The target was the sulfurtransferase complex subunit TusB.

Target sequence: MLHILNKAPHSDAAQQMLQAASGDDVLLLIEEAVQAALYPNWDGWHSGVSSIFLLAEDLSARGLHQVAVTNGLPMVEMDEFIVLTEQNEQIVTWY

Starting minibinder sequence: QKKIEEYKKNKKVRIKKAKEANAKKLFRLIRKMKNKKLKRIYAIRFLFADDEEAKKMIKEVEKLL

Folding the sequences together gives this model.
Amino acid sequence: MLHILNKAPHSDAAQQMLQAASGDDVLLLIEEAVQAALYPNWDGWHSGVSSIFLLAEDLSARGLHQVAVTNGLPMVEMDEFIVLTEQNEQIVTWY
Amino acid sequence: QKKIEEYKKNKKVRIKKAKEANAKKLFRLIRKMKNKKLKRIYAIRFLFADDEEAKKMIKEVEKLL
């Protein structure tokens, strides 16, 4: 299951996503959710999900690309985002 | 999954099944798009699209390719 979040890491949408996510799930952070790169203690980093990806263009738009690179955070480009949506049977968007 | 169904009632969650035939065709078409801004627009729009909207999007993307 793919979870997509477009709200900031401290938002209600983010908390609801983390309550619903399980170990086999994948998280994709887009738009304001890429701010998670600034918060190493964000609960999502320890949610136990299979993978967490940040959309690289949204990091760049917010000046966070280098922060993500320095901290070794996984990034995806738009083509990889589309592949993730194809590879998951169910897509849940939290907004 | 019971939690996801509960949140679905609040309209702040959209659930989509990627295995539907229109979804598969639309993903393939969106991947072929060369304009990055349009590719993002259609990829994000798809997240909220029902099956009828997905059919419309297929026709739109085909004209843009």

All structures and effects on binding described here came from computed models of the complex, and none was measured.

The first mutant carried Glu20Ser, in a binder loop, and the modelled interface improved. Neither glutamate nor serine kept a steady hold on the target, but elsewhere binder Ala18 came to rest against target Ile91, and binder Lys39 against target Met78. With no direct contact to explain it, the benefit may have been indirect. This mutant became the incumbent, the best design so far and the base for further replacements.

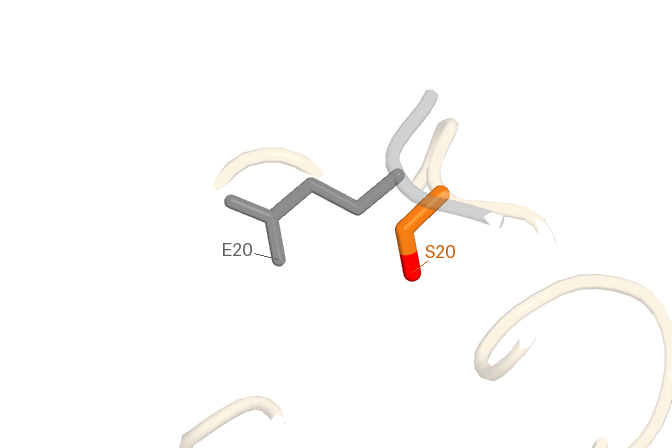
Glu20Ser, with the old side chain in gray and the new in orange; target residues are blue in close-ups, but none is near enough to appear here. In every panel, a dashed line is a polar contact in that particular model; some don't hold up in repeat predictions, and the text doesn't count them.

Lys39Arg and Leu47Asn, both in the binder's third helix, were together predicted to be damaging. Arg39 preserved the salt bridge to target Asp79 but lost touch with target Met78. Leu47 had lain against target Ile4 and Phe81, whereas asparagine left Phe81, met Ile91 and hydrogen-bonded to Thr85. Binder Arg40 also lost its salt bridge to target Glu31. An amide may be poorly suited to such an oily patch, though neither replacement was tested alone. Both were dropped.

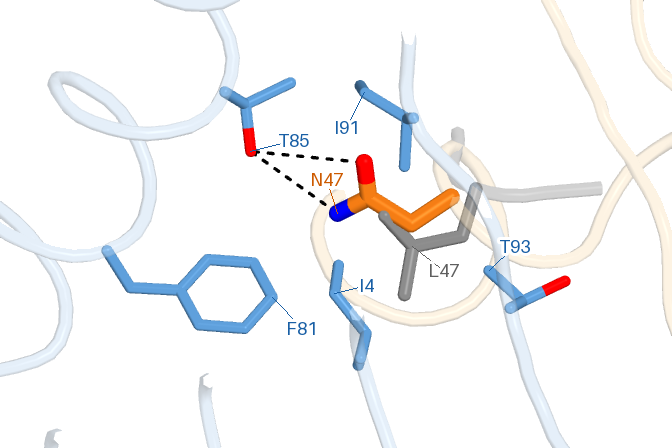
Leu47Asn among target Ile4, Phe81, Thr85, Ile91 and Thr93.

With Arg14Tyr in the binder's strand and Phe27Arg in its second helix, the modelled interface improved greatly. Tyr14 simply retained the backbone hydrogen bond to target Thr93. Arg27 lay along target Ile82, Thr85 and Glu86, as phenylalanine had, and added a hydrogen bond to the Thr85 backbone. Binder Phe46 now reached that threonine too. Arginine's long stem and charged tip plausibly suit a surface that is part greasy and part acidic, but the credit belongs to the pair, and both joined the incumbent.

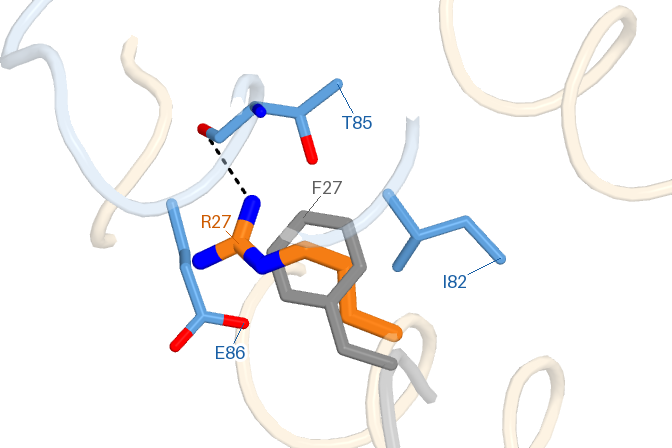
Phe27Arg beside target Ile82, Thr85 and Glu86.

The next mutant combined Lys12Thr, in the loop before the strand, with Leu47Trp, and the modelled interface deteriorated. Thr12 kept the backbone hydrogen bond to target Tyr95 but no longer leaned on that residue. Trp47 stayed with target Ile4 and exchanged Phe81 for Thr85, Ile91 and a hydrogen bond from its own backbone to Thr93. The added bulk may not have made up for the fit that leucine and lysine provided. The incumbent stood.

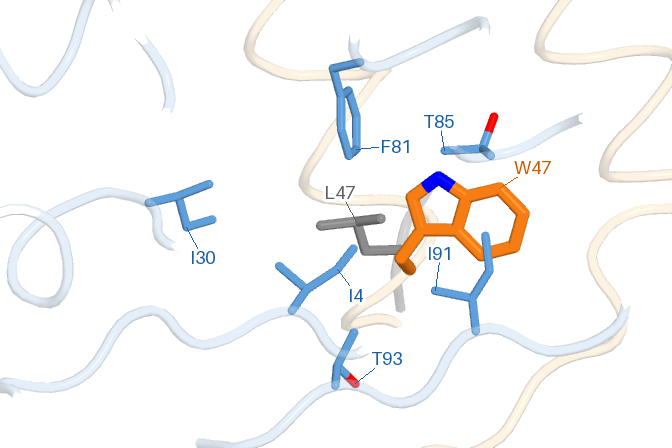
Leu47Trp with target Ile4, Ile30, Phe81, Thr85, Ile91 and Thr93.

Pairing Lys3Leu, in the first helix, with Leu47Thr was predicted to be severely damaging. Leu3 added target Ala20 to the existing contact with Gln19, and Thr47 still touched target Ile4 and Phe81. Binder Arg27, however, lost its hydrogen bond to the target Thr85 backbone. These changes hardly explain so large a setback, although a short, polar threonine might cover the hydrophobic patch less well than leucine. Neither replacement was kept.

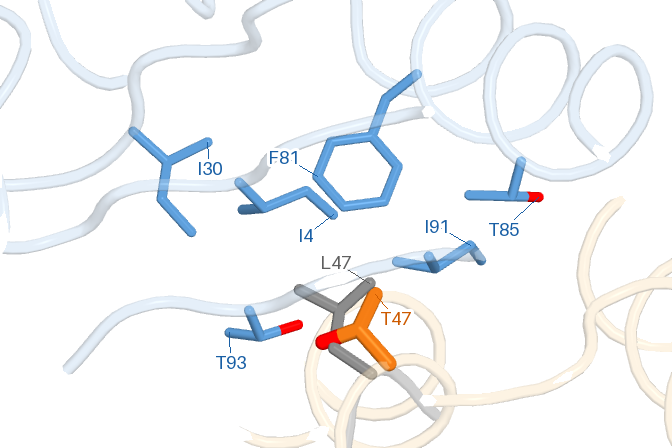
Leu47Thr facing a target patch that includes Ile4, Phe81 and Ile91.

The modelled interface deteriorated when Lys16Gly, in the strand, was combined with Phe46Trp, in the third helix. Gly16 kept the backbone hydrogen bond to target Ile91 but had no side chain to lay against it. Trp46 reached target Ile91 as well as Thr85, yet binder Ala18 lost both its Ile91 contact and its backbone bond to target Glu89. Glycine's flexibility may have loosened this end of the strand. The mutant was set aside.

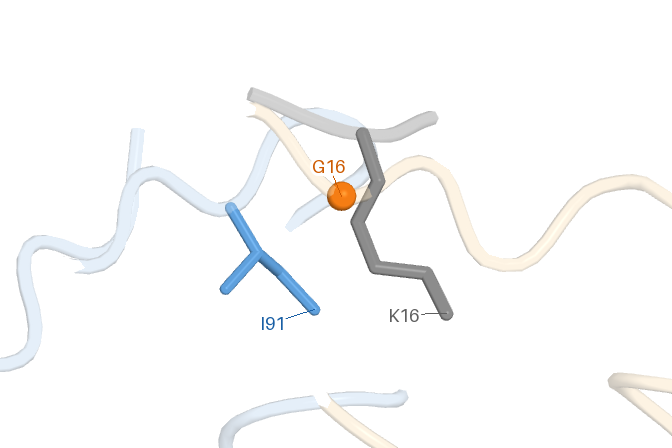
Lys16Gly next to target Ile91.

Tyr7His in the first helix and Lys11Arg in the following loop made a pair that was predicted to be damaging. Histidine sat against target Gln16 and Trp94 just as tyrosine had, and the backbone at binder position 11 still hydrogen-bonded to target Tyr95. The contacts offered no explanation for the result, and the incumbent remained.

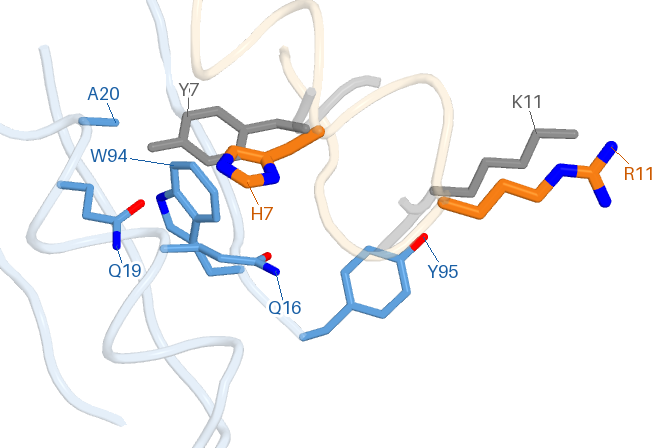
Tyr7His and Lys11Arg with target Gln16, Gln19, Ala20, Trp94 and Tyr95.

Gln1Asn and Lys3Tyr, at the binder's amino-terminal end, were predicted to be advantageous. Position 1 had no lasting target contact before or after. At position 3, lysine had touched only target Gln19, while tyrosine spanned Gln16 and Gln19. A broad ring lying across these helical glutamines is a reasonable explanation, though a contribution from Asn1 cannot be excluded. Both replacements were carried into the new incumbent.

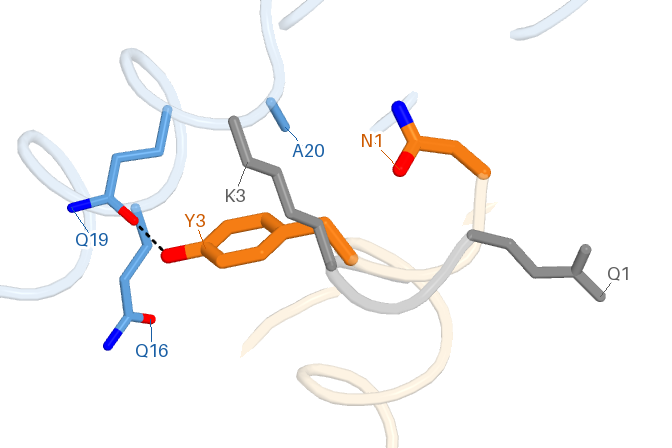
Lys3Tyr and Gln1Asn, shown with target Gln16, Gln19 and Ala20.

After Tyr7Leu and Ala43Leu were introduced, the modelled interface deteriorated. Leu7 let go of target Gln16 and Trp94, the tyrosine's partners. In the third helix, Leu43 added target Met78 to alanine's contacts with Phe81 and Ile82, but binder Lys39 and Arg40 no longer nestled against target Ile82 and Glu57, respectively. The missing ring, crowding at position 43 or both could have been responsible. The incumbent was retained.

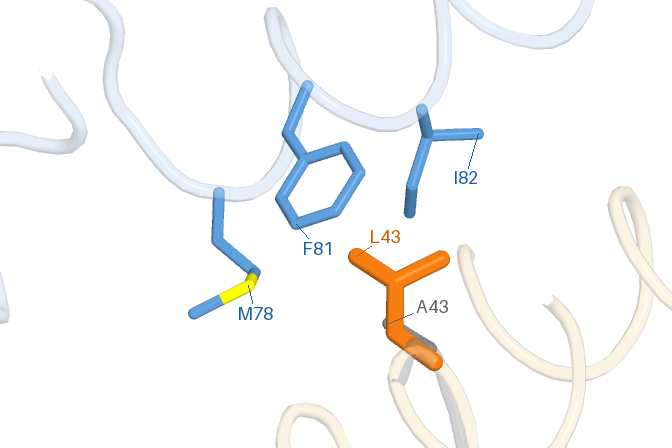
Ala43Leu against target Met78, Phe81 and Ile82.

On its own, Lys19Leu in the loop after the strand was predicted to be highly damaging. Leucine still touched target Glu89 but could not form lysine's salt bridge with it. Binder Lys16 also parted from target Ile91, and binder Arg27 lost its bond to the target Thr85 backbone. New contacts elsewhere did not compensate, suggesting that a purely hydrophobic side chain is a poor partner for this acidic target loop. The lysine stayed.

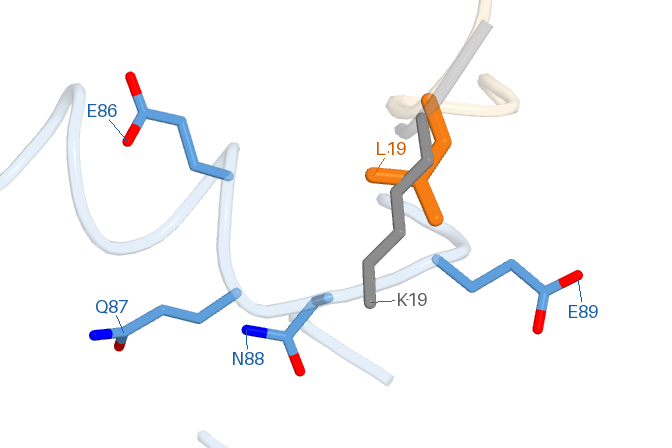
Lys19Leu near target Glu86, Gln87, Asn88 and Glu89.

Another single replacement, Ala43Phe, made the modelled interface deteriorate sharply. The ring reached target Met78 and Thr85 in addition to Phe81 and Ile82. Meanwhile, binder Lys39 lost target Met78, binder Lys16 lost target Ile91, and the hydrogen bond from binder Arg27 to the target Thr85 backbone disappeared. Alanine probably lets the helices sit close together, so a larger residue can touch more of the target while spoiling the overall fit. It was not adopted.

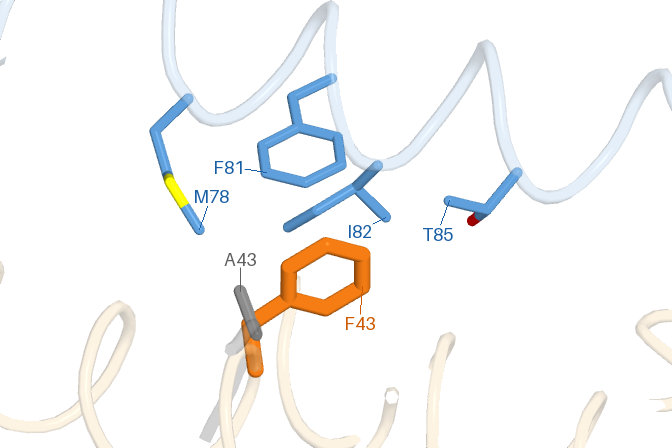
Ala43Phe amid target Met78, Phe81, Ile82 and Thr85.

Ile15Ala in the strand, together with Lys36Glu in the third helix, was predicted to be very damaging. Trimming the isoleucine removed its contact with target Val92, and binder Lys12 stopped resting on target Tyr95. Glu36 only grazed target Met78, where lysine had made no stable contact. Losing a branched, strand-favoring side chain is a plausible cause, although the charge reversal may also have mattered. Both replacements were discarded.

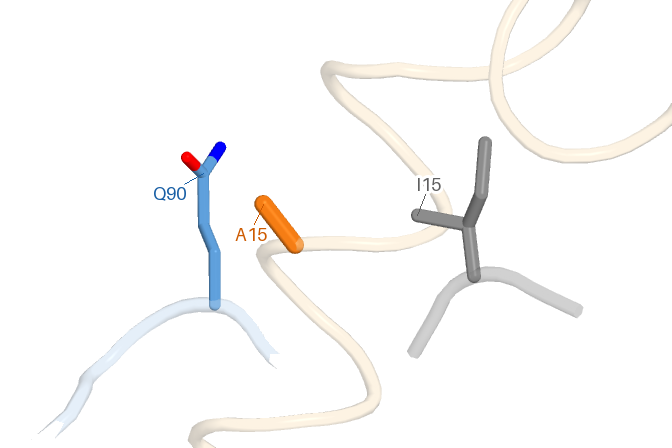
Ile15Ala near target Gln90, with the old binder laid onto the new pose.

Lys8Ala in the first helix and Lys16Phe were predicted to be tolerated, leaving the mutant about level with the incumbent. Position 8 had no steady partner in either form. Phe16 kept both the backbone bond and the close fit with target Ile91, which suggests, alongside the glycine result, that having a substantial side chain here matters more than its charge. Some other contacts slipped, including binder Ile15 with target Val92, and the incumbent was unchanged.

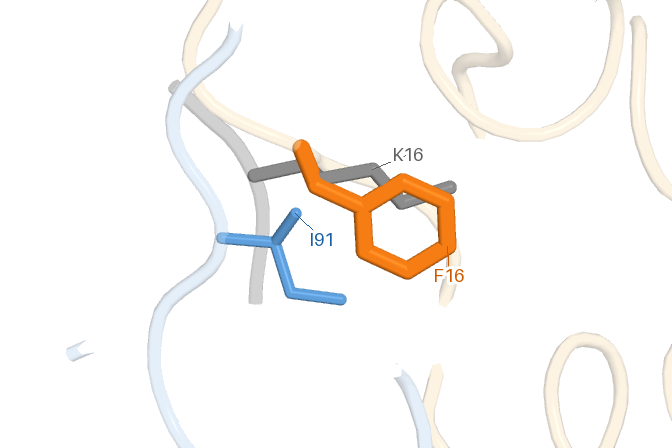
Lys16Phe alongside target Ile91.

The modelled interface deteriorated steeply with Arg31Met in the second helix and Phe48Tyr in the third. Met31 kept arginine's contact with target Ile82 and added Asp79. Tyr48 stayed against target Thr93 and gained a hydrogen bond to it, but lost phenylalanine's contact with target Tyr95, on which binder Lys12 also ceased to lean. Uncovering that tyrosine, or removing a positive charge beside an acidic helix, might account for the decline. Neither change went forward.

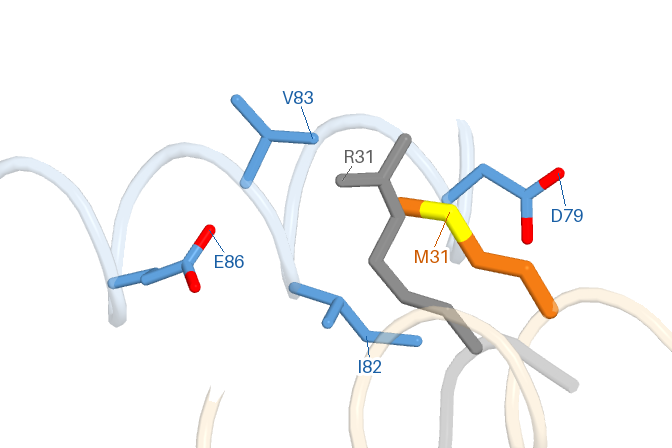
Arg31Met with target Asp79, Ile82, Val83 and Glu86.

For Arg27Gly combined with Ile44Met in the third helix, the predicted effect was damaging. Glycine merely brushed target Ile82, giving up arginine's contacts with Thr85 and Glu86 and its hydrogen bond. Met44 met target Phe81 as isoleucine had, while binder Lys19 lost its salt bridge to target Glu89. The missing arginine side chain seems the likelier cause, though it was not isolated. The incumbent held.

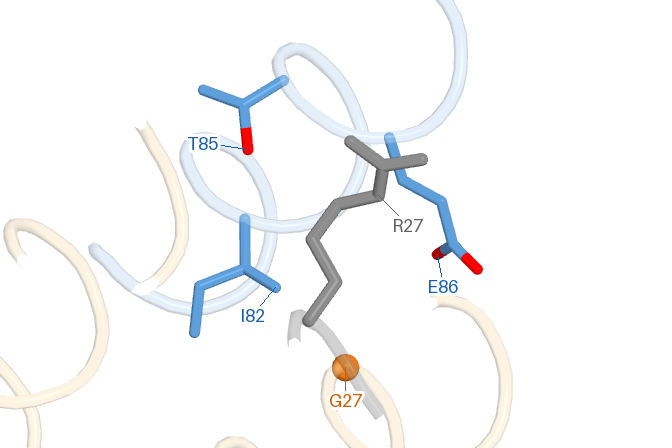
Arg27Gly opposite target Ile82, Thr85 and Glu86.

A mutant bearing Ile15Tyr and Lys19Gln left the modelled interface about as good as before. Tyr15 maintained contact with target Val92 and extended to Gln90. The binder's new Gln19 lacked the salt bridge to target Glu89, but still touched it and hydrogen-bonded to the backbones of target Glu86 and Asn88. Those bonds, which leucine's side chain could not offer, may have substituted for the charge pair, or Tyr15 may have offset a loss. The incumbent stayed in place.

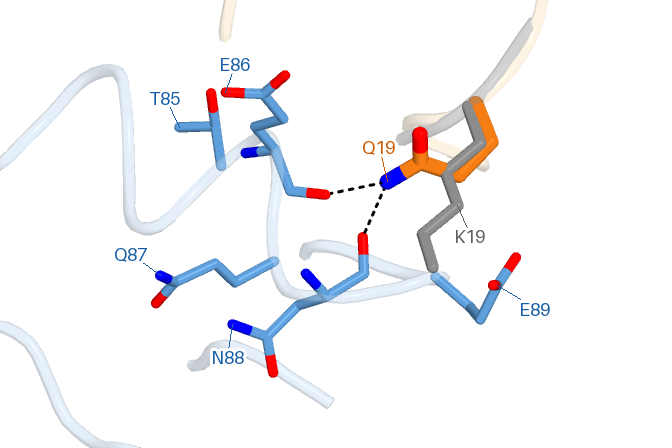
Lys19Gln beside the target stretch from Thr85 to Glu89.

Lys17Pro, alone in the strand, was predicted to be strongly damaging. Lysine had only skimmed target Glu89, whereas proline pressed against Thr85 and Ile91, and the binder shifted on the target. New backbone pairings linked binder Lys11 to target Tyr95 and binder Val13 to target Thr93, while binder Tyr7 lost target Trp94. Proline restricts the backbone and lacks an amide hydrogen, so it probably forced the strand into a less favorable alignment. It was rejected.

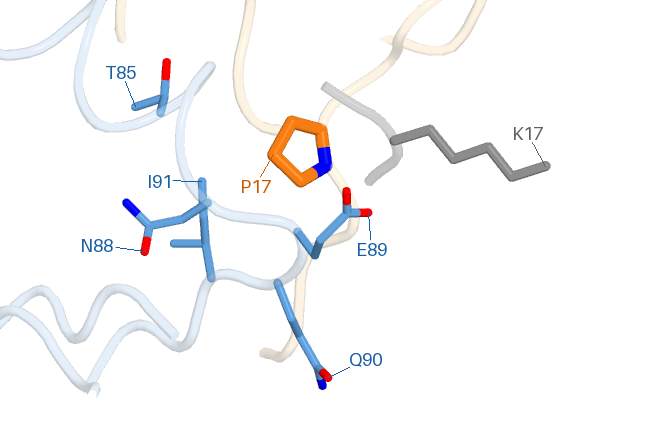
Lys17Pro with target Thr85 and Asn88 through Ile91, the old binder overlaid on the new pose.

With the reversion Tyr3Lys and the loop replacement Ala18Ser, the modelled interface deteriorated greatly. Lys3 held neither target Gln16 nor Gln19. Ser18 lost alanine's backbone bond to target Glu89 and its contact with Ile91, making only a glancing approach to Glu86. Binder Lys11 and Arg27 lost their hydrogen bonds to the target as well. Both ends of the strand appeared to loosen, and either replacement could have contributed. The incumbent was kept.

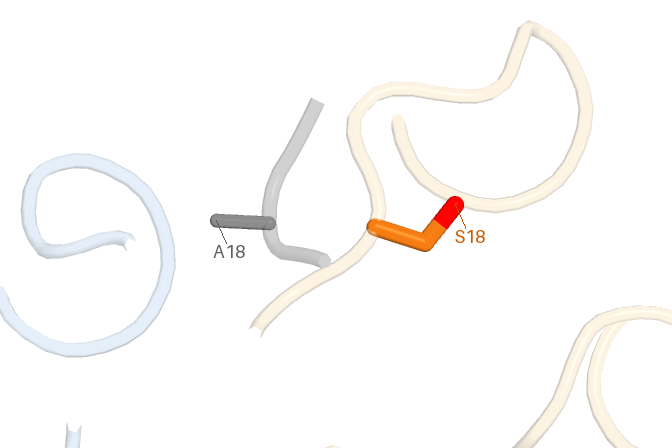
Ala18Ser, with the old binder superimposed on the new pose and no target residue near enough to draw.

The best design overall carried Gln1Asn, Lys3Tyr, Arg14Tyr, Glu20Ser and Phe27Arg. Its interface was predicted with confidence and was greatly improved over that of the starting model.

Final sequence: NKYIEEYKKNKKVYIKKAKSANAKKLRRLIRKMKNKKLKRIYAIRFLFADDEEAKKMIKEVEKLL

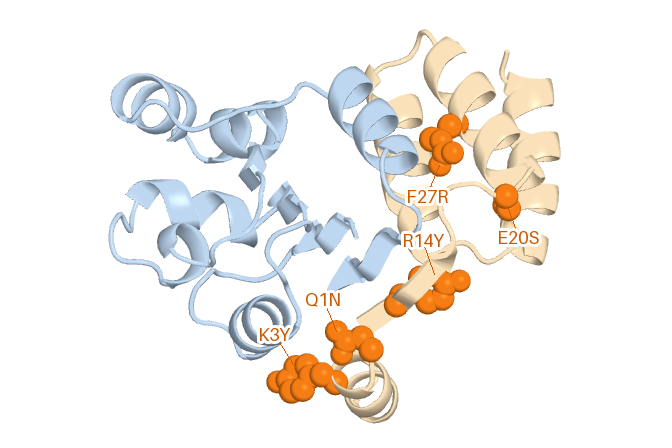
The final complex, with the target in pale blue, the binder in pale orange and the side chains that differ from the start as orange spheres.

Taken together, the predictions favored a binder that pairs a strand with the carboxy-terminal stretch of TusB, using the backbones of binder positions 12, 14, 16 and 18 to hydrogen-bond to target Tyr95, Thr93, Ile91 and Glu89. Along it, they favored sizeable side chains at 15 and 16 to cover target Val92 and Ile91, alanine at 18, and lysine or perhaps another hydrogen-bond donor at 19 beside target Glu89. In the first helix, tyrosines at binder positions 3 and 7 suited the surface formed by target Gln16, Gln19 and Trp94.

Against the target helix running through Met78 to Glu86, the models preferred a close hydrophobic fit bordered by positive charge. Binder Ala43, Ile44 and Leu47 gathered around target Phe81, with binder Phe48 nearby on target Thr93 and Tyr95. At the edges, binder Arg27 bonded to the target Thr85 backbone, binder Lys39 paired with target Asp79, and binder Arg40, which was never varied, paired with target Glu31, Glu57 and Asp58.

The clearest things to avoid in the binder, each predicted from a single replacement, were proline at 17, leucine at 19 and a bulky ring at 43. Paired replacements argued more tentatively against stripping the side chains from 15, 16 or 27, replacing Tyr7, and putting a polar or oversized residue at 47.